# Designing a minibinder against a Bacillus cereus group protein

A site that combines an accessible strand edge, hydrophobic side chains and scattered charges poses a mixed chemical problem. A binder has to satisfy backbone hydrogen bonds and cover nonpolar surface without stranding polar groups away from water. The target here was the group-specific protein of the Bacillus cereus group, or possibly one domain of it, and the binder was a 66-residue miniprotein.

Target sequence: MERNVNLAGVLYKLIADYEAIYGEMIFKFRKDNDEFIYTDIDPRLLKLIGLKREQFVNRTPQEIFSRKETADKLFTIYKEAWGGGKVLYCIIDPLKNVYLISLQEKVKNDEVEEVHGHCIIITAEDNVLDMTEKIISFDYSDFSIELLCYLLLDAACE

Starting binder: METLEEVLSEYLTPEQVDKVISILADKQGDIEVVEDEVKVYLIFESKEDAIIYLSILIKYLKKRKQ

Backbone model:
Amino acid sequence: MERNVNLAGVLYKLIADYEAIYGEMIFKFRKDNDEFIYTDIDPRLLKLIGLKREQFVNRTPQEIFSRKETADKLFTIYKEAWGGGKVLYCIIDPLKNVYLISLQEKVKNDEVEEVHGHCIIITAEDNVLDMTEKIISFDYSDFSIELLCYLLLDAACE
Amino acid sequence: METLEEVLSEYLTPEQVDKVISILADKQGDIEVVEDEVKVYLIFESKEDAIIYLSILIKYLKKRKQ
Repeated sequence: MERNVNLAGVLYKLIADYEAIYGEMIFKFRKDNDEFIYTDIDPRLLKLIGLKREQFVNRTPQEIFSRKETADKLFTIYKEAWGGGKVLYCIIDPLKNVYLISLQEKVKNDEVEEVHGHCIIITAEDNVLDMTEKIISFDYSDFSIELLCYLLLDAACE
Repeated sequence: METLEEVLSEYLTPEQVDKVISILADKQGDIEVVEDEVKVYLIFESKEDAIIYLSILIKYLKKRKQ
């Protein structure tokens, strides 16, 4: 029996709804000699992360993110997206803002040229309420939410 | 501010609450969920970050209960 609503679908919808109201907020990267290098970023996203453009563009995740474990995970995520995988991810900043990112490969002449990260953010004051309201606004069963809780708990059990 | 234990107690027995807290206390890194060939990564650098993700979901379930 197929489910009517799933986590990936909910998260894609949240990004689409946010972008319909506020416009796209994108960062970009490309692969260069087994590294991923940021090539562009929306000025609004720069302000949120507290960096100047020259501190971000032409840098790797390893140069930007202070924790090696986080940078290594982002490398793995970017590698999957570069290989054509469909990827969504969340990351939390020191102010406890939740960032939700959808990675979209851009192809030219049948080869991946660039990956775009479509980003939305929830502030600390609103992160629980806003995300909860978006999830509630979808017409889906309580079973889907309970299953998500069990999947997250099961993943944490590794 | 509500603790995770207080939120969970609305849905779970004390034994189940202890199990959830124990599982979360030992986790760092990320949670990967694979669904319809889409991979969803929830990256966290602390137990508190993982609790934020779970608290969002549990508060939603709590509201739908009443």

Every structure and outcome below was computed, and none was measured at the bench.

The binder began with its strand paired to the target's K86, L88 and C90, flanked by contacts from its second and third helices. Each mutant was built on the best design so far, the baseline. Changes always refer to binder residues, and the partners they touch belong to the target.

## Y53N, L54R and L61Q

All three positions lay in the third helix. Y53 hydrogen-bonded to the backbone of target C90 and packed against I92 and V98, L61 touched I145, and L54 had no consistent partner.

The mutant was inferior by the score, and no reliable binding pose emerged. Replacing a ring and two leucines with polar side chains probably removed too much hydrophobic surface.

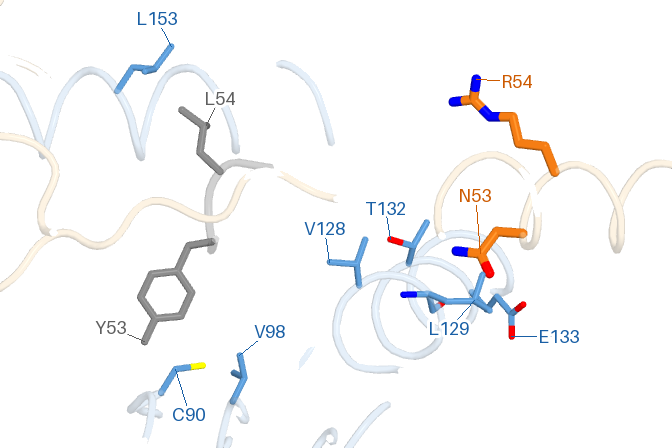
Y53N and L54R near target C90, V98, T132 and L153, with old side chains gray, new ones orange and target residues blue. The close-ups each come from a single predicted structure, whose polar contacts are dashed; a bond that most other predictions lack is treated as absent in the text.

## L24W, Y41W and I56V

Y41, on the binder's strand, rested against target I77, V87 and Y89. The helical residues L24 and I56 only grazed A156 and N127, respectively.

The modelled interface deteriorated, leaving the binder's placement uncertain. Either tryptophan may have been too bulky, though the changes could not be separated.

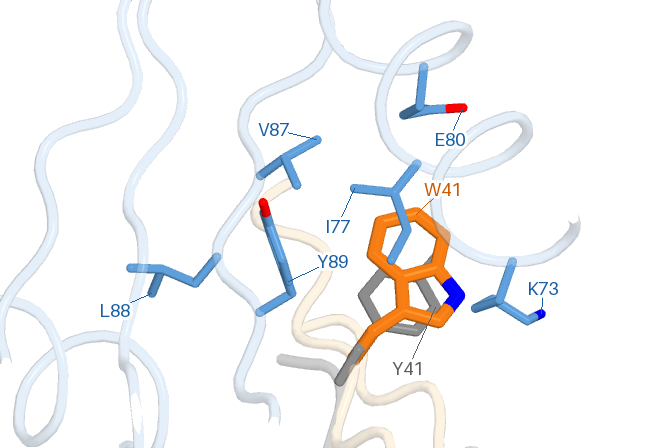
Y41W beside target I77, E80, V87 and Y89.

## V38I, E45Q and R64H

V38, just before the strand, touched target A8, Y12 and K86. Beyond the strand, E45 met R67 and hydrogen-bonded to T70, while R64 brushed Y140 and D142.

These changes were predicted to be tolerated but were not kept. In a shifted pose, I38 had valine's partners, Q45 bonded to T70 and the I92 backbone, and H64 reached V10. Gains and losses apparently balanced.

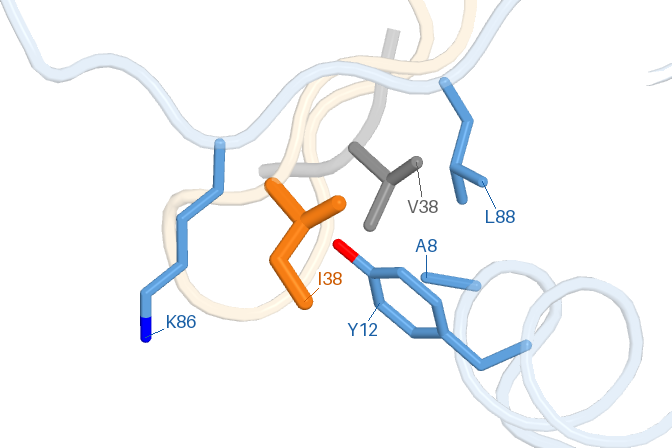
V38I among target A8, Y12, K86 and L88.

## E35H, V38I and K59V

The loop residue E35 hydrogen-bonded to the backbone of target L7 and A8. V38 lay against A8, Y12 and K86, and K59 skimmed V128.

Predicted affinity was about the same, so the baseline stood. The pose moved, H35 touched only N6, and I38 again found no new partner. The glutamate's hydrogen bonds therefore seemed dispensable.

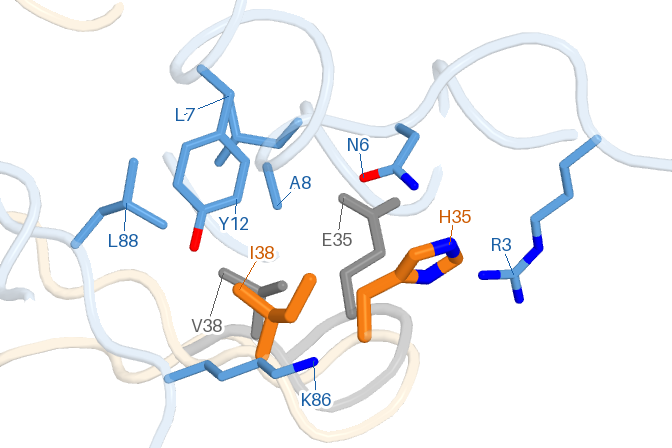
V38I and E35H with target N6, L7, A8, Y12 and K86.

## A25E, K47I and Y53F

Neither A25 in the second helix nor K47 in the third had a stable target contact. Y53 lay against C90, I92 and V98 and bonded to the C90 backbone.

The modelled interface improved, and this mutant became the baseline. The binder resettled with F53 against L7, L11 and C90, and its Y60 gained hydrogen bonds to D17 and the K13 backbone. Losing the hydroxyl plausibly let the ring occupy a more hydrophobic spot. E25 and I47 made no steady contacts, though indirect contributions remained possible.

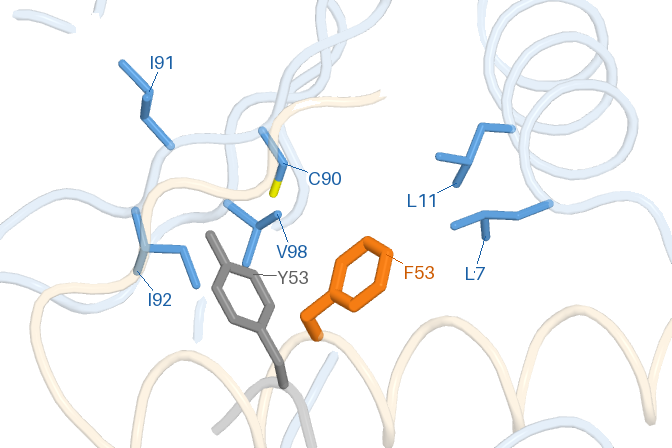
Y53F with target L7, L11, C90, I92 and V98.

## T13S, V38W and S55A

T13 sat in a loop without a target partner, V38 touched A8, Y12 and K86, and S55 in the third helix met M131.

The mutant was level by the score and was set aside. With some movement of the pose, W38 added V87 and L88, while A55 stayed on M131. Broader contact brought no evident net gain.

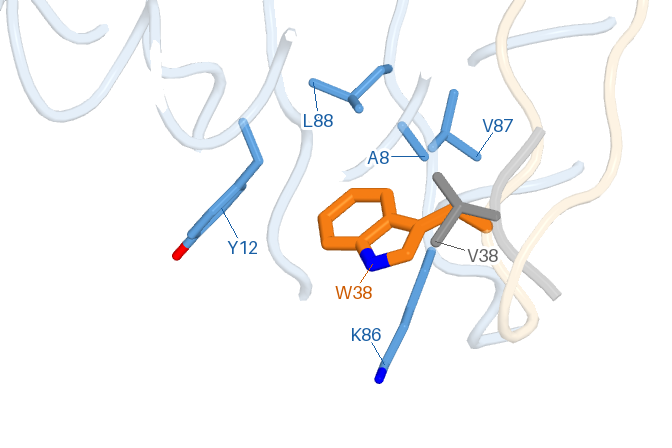
V38W against target A8, Y12, K86, V87 and L88.

## K19H, E32M and F53H

F53 packed against target L7, L11 and C90, whereas K19 in the second helix and E32 in the following loop had no regular partners.

Predicted affinity was much lower. The binder shifted, putting H53 against I92, K96 and V98, while H19 and M32 made only glancing contacts. A polar imidazole probably suited the leucine patch poorly.

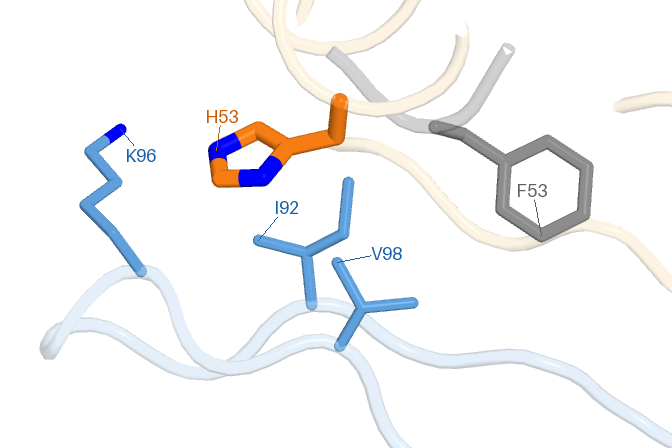
F53H near target I92, K96 and V98.

## L24Q, L42A and Y60W

Y60 covered target V10, K13, L14 and D17, hydrogen-bonding to D17 and the nearby backbone. L42 on the strand grazed C90, and L24 had no steady contact.

This combination was predicted to be severely damaging and gave no dependable pose. Tryptophan could not have reproduced the tyrosine's hydroxyl geometry, and losing two leucines may also have loosened the binder's fold.

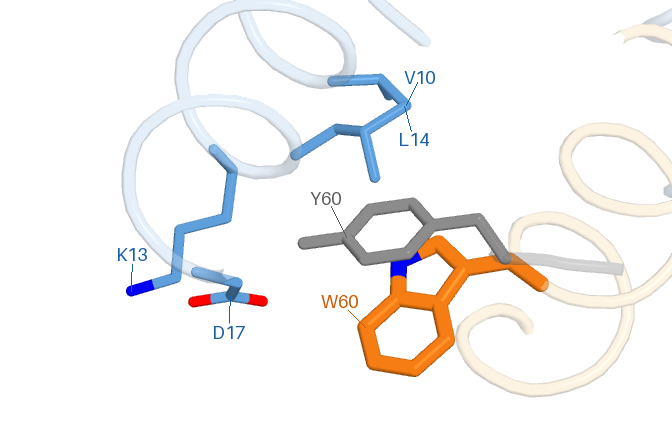
Y60W beside target V10, K13, L14 and D17.

## L24N, I31A and L57A

Of these three hydrophobic residues, only L57 in the third helix consistently touched the target, at L7 and V10.

The modelled interface deteriorated and the pose shifted. A57 just reached L153, A31 brushed I145, and N24 found no partner. Alanine was probably too short to cover L7 and V10, although N24 might have contributed.

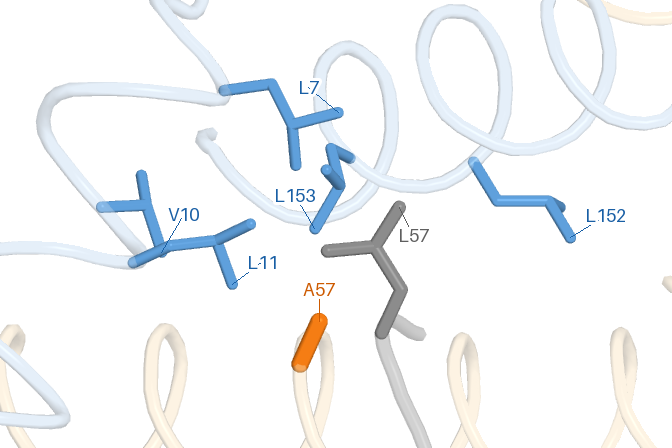
L57A with target L7, V10, L11 and L153.

## I31S, S55A and I56V

In the third helix, S55 touched target M131, and I56 packed against V98, I122 and N127. The loop residue I31 had no stable partner.

This mutant was superior by the score and was carried forward. V56 kept I122, A55 grazed V128, and S31 remained unengaged. The pose adjusted so that binder L4 met L7, and binder E25 reached R3 and the N4 backbone. Smaller side chains may have allowed this reseating, but no change was isolated.

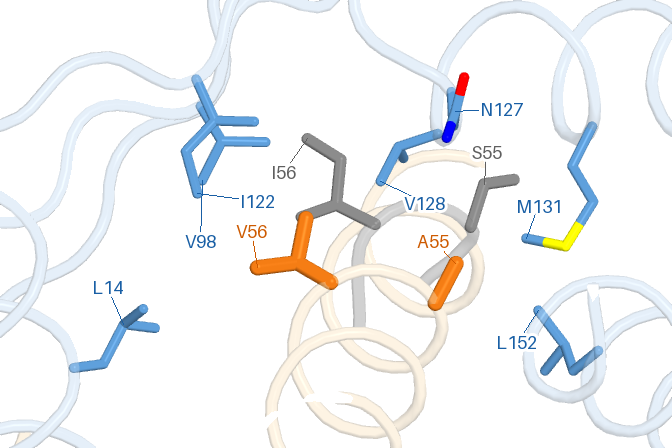
I56V and S55A near target V98, I122, V128 and M131.

## V38W, E45D and I52T

V38 still touched target A8, Y12 and K86. E45 formed a salt bridge with R67 and a hydrogen bond to T70, and I52 in the third helix lay against K96 and T132.

Predicted affinity was essentially unchanged, and the baseline stayed. W38 added V87 and L88, D45 kept R67 but lost T70, and T52 exchanged its T132 contact for a backbone hydrogen bond with N127. These effects may have cancelled.

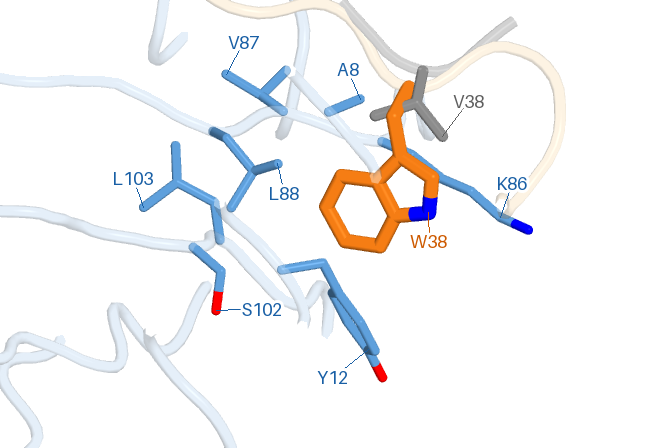
V38W with target A8, Y12, K86, V87 and L88.

## K39I, Y41F and I51M

On the strand, K39 formed a salt bridge with target E80, and Y41 touched I77, V87 and Y89. I51 in the third helix met I135, Y140 and L148.

The changes were predicted to be tolerated, though none was adopted. I39 lost the salt bridge, F41 kept the tyrosine's partners, and M51 retained only L148. Strand pairing survived, suggesting that it mattered more than the lysine's charge or the tyrosine's hydroxyl.

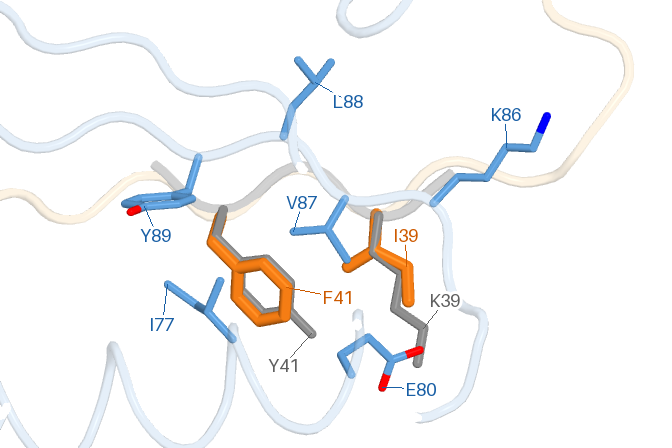
Y41F and K39I along target I77, E80, K86, V87 and Y89.

## V20A, K27L and V38W

V20 and K27 in the second helix by then lacked steady target contacts, and V38 remained against A8, Y12 and K86.

The set was predicted to be advantageous and became the baseline. W38 spread across Y12, K86, V87, L88 and S102, A20 grazed L153, and L27 had no partner. Binder V56 also gained V98. Since W38 had twice appeared in neutral mutants, any benefit from it probably depended on the accompanying changes.

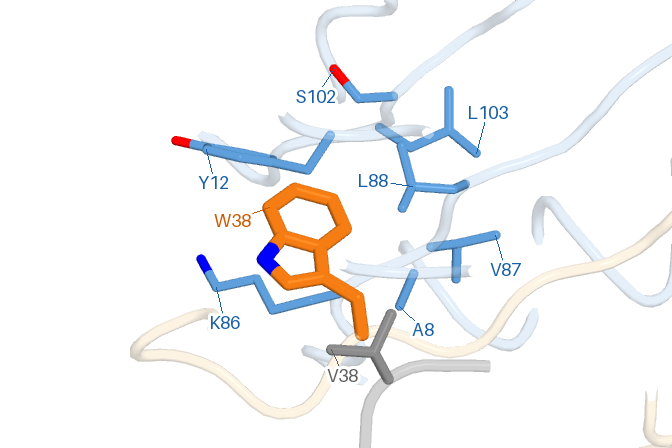
V38W amid target Y12, K86, V87, L88 and S102.

## Q28F, V56D and K62S

The loop residue Q28 hydrogen-bonded to the backbone of target N4 and N6. V56 packed against V98 and I122, and K62 skimmed A155 and A156.

The mutant was far inferior by the score. In an altered pose, F28 lay on V10, D56 moved to T123, and S62 had no partner. Placing a carboxylate at a hydrophobic patch and removing the glutamine's hydrogen bonds were both likely costs.

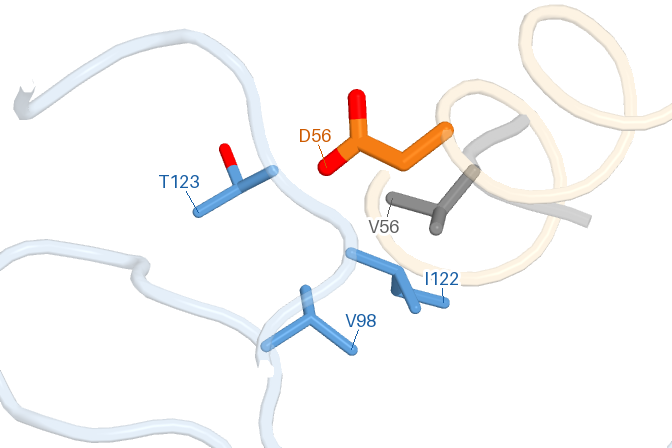
V56D near target V98, I122 and T123.

## K19E, L42E and L61M

K19 rested on target L153 and L61 on V10, while the strand's L42 lightly touched L7 and C90.

The modelled interface deteriorated sharply. M61 kept V10, but E19 moved to S144, I145 and E146, gaining backbone hydrogen bonds while approaching the negative charge of E146. E42 grazed K73 and C90. Charge repulsion, or an acid replacing a structurally useful leucine, could have been responsible.

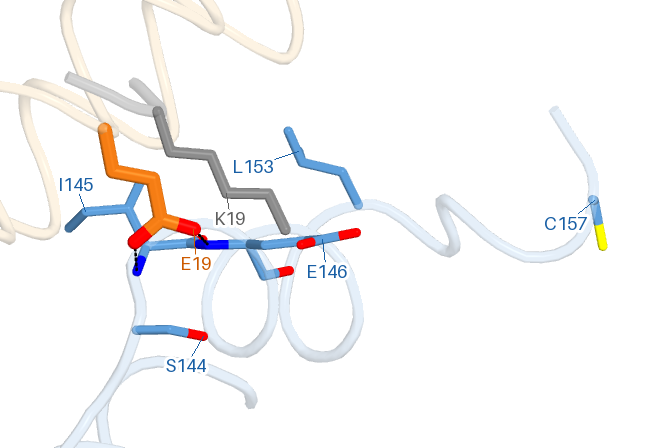
K19E with target S144, I145, E146 and L153.

## Q16M, W38F and L54Y

W38 covered target Y12, K86, V87, L88 and S102. In the helices, Q16 brushed C149 and L153, and L54 brushed L152.

Predicted affinity was lower. F38 kept the tryptophan's partners except S102, M16 packed on C149, and Y54 made no steady contact. Binder L4 and V56 lost L7 and V98, respectively, so the cost may have extended beyond the smaller ring.

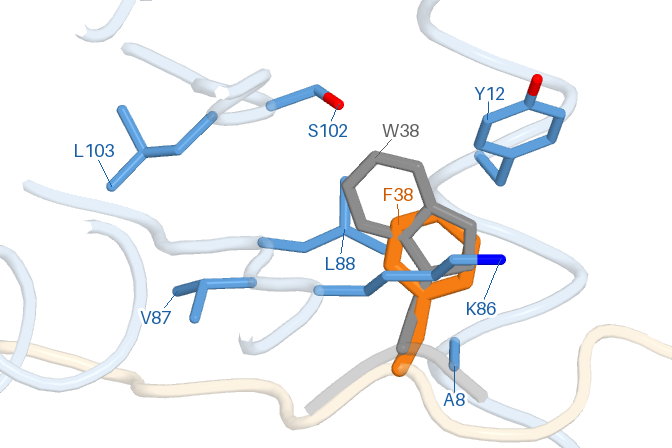
W38F beside target Y12, K86, L88 and S102.

## I21L, E32D and E45D

I21 in the second helix touched target V5. In the loops, E32 lay against K13, and E45 paired with R67 and hydrogen-bonded to T70.

These changes were predicted to be advantageous and were kept. L21 reached both R3 and V5, D32 moved onto V10, and D45 retained the R67 salt bridge. Binder D18 gained a salt bridge with R3, so a closer fit to the target's N-terminus was a plausible explanation.

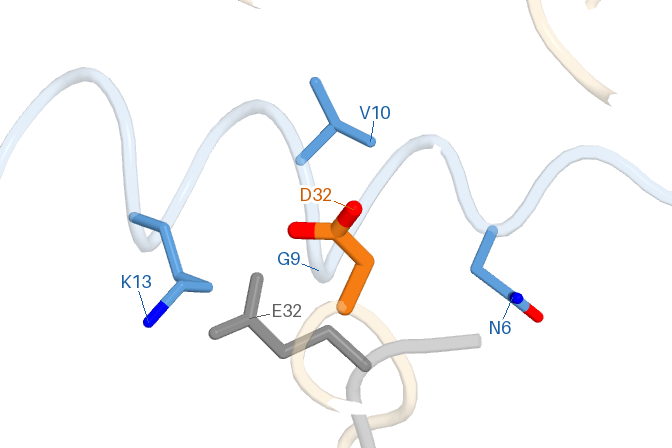
E32D near target N6, G9, V10 and K13.

## D32W, Y41Q and Y60E

D32 touched target V10, and Y41 lay against I77 and V87. Y60 covered V10, L14 and D17, bonding to D17 and the K13 backbone.

Predicted affinity was far lower, with no credible pose, and the baseline stood. Two interface rings disappeared together, and E60 would probably have been repelled by D17.

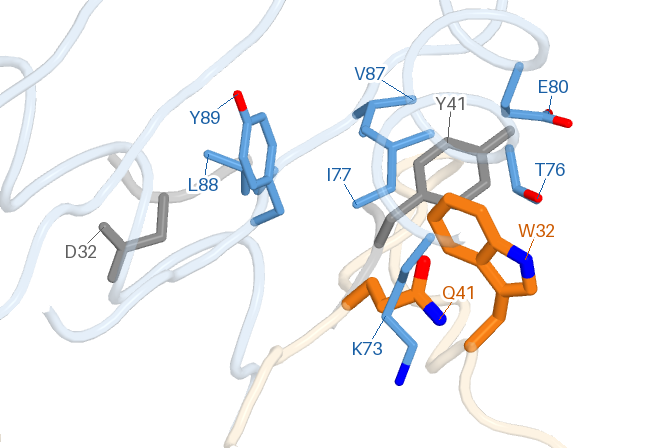
Y41Q and D32W, with target I77, E80, V87 and Y89 drawn.

## What the predictions favor at this site

The best design was the mutant that added I21L, E32D and E45D. It also carried A25E, K47I, Y53F, I31S, S55A, I56V, V20A, K27L and V38W. It was far superior to the start by the score, and its interface was predicted with confidence.

Final binder: METLEEVLSEYLTPEQVDKALSILEDLQGDSDVVEDEWKVYLIFDSIEDAIIFLAVLIKYLKKRKQ

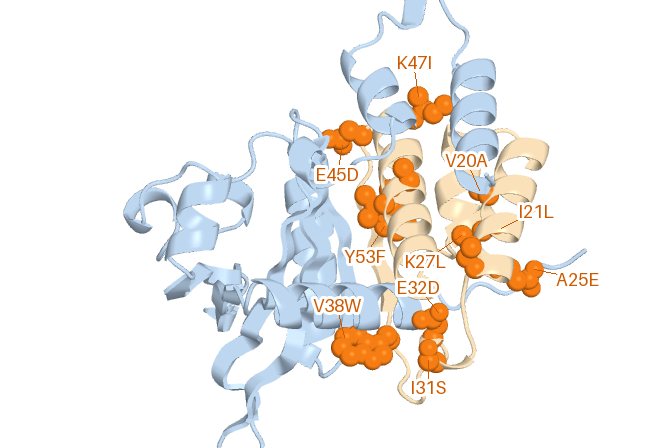
The final complex, with the target pale blue, the binder pale orange and side chains that differ from the start as orange spheres.

The predictions favored a binder strand paired with target K86, L88 and C90, with tyrosine or phenylalanine at binder position 41 over I77 and V87. Tryptophan at 38 covered Y12 and the target strand, although its benefit seemed to depend on context.

On the third helix, they favored phenylalanine at 53 against target L7 and L11, a branched hydrophobic residue at 56 against I122, leucine at 57, and tyrosine at 60 bonding to D17. Around the edge, the preferred design placed acids at 18 and 25 beside target R3, an acid at 45 beside R67, and glutamine at 28 along the N-terminal backbone.

Because changes came in groups, the cautions remain inferences. The predictions argued against polar side chains at binder positions 53 and 56, acids near target D17 or E146, and oversized rings at 41 or 60. They also discouraged replacing binder L24 or L42, since every mutant that did so was inferior by the score, even when those leucines had made little contact with the target.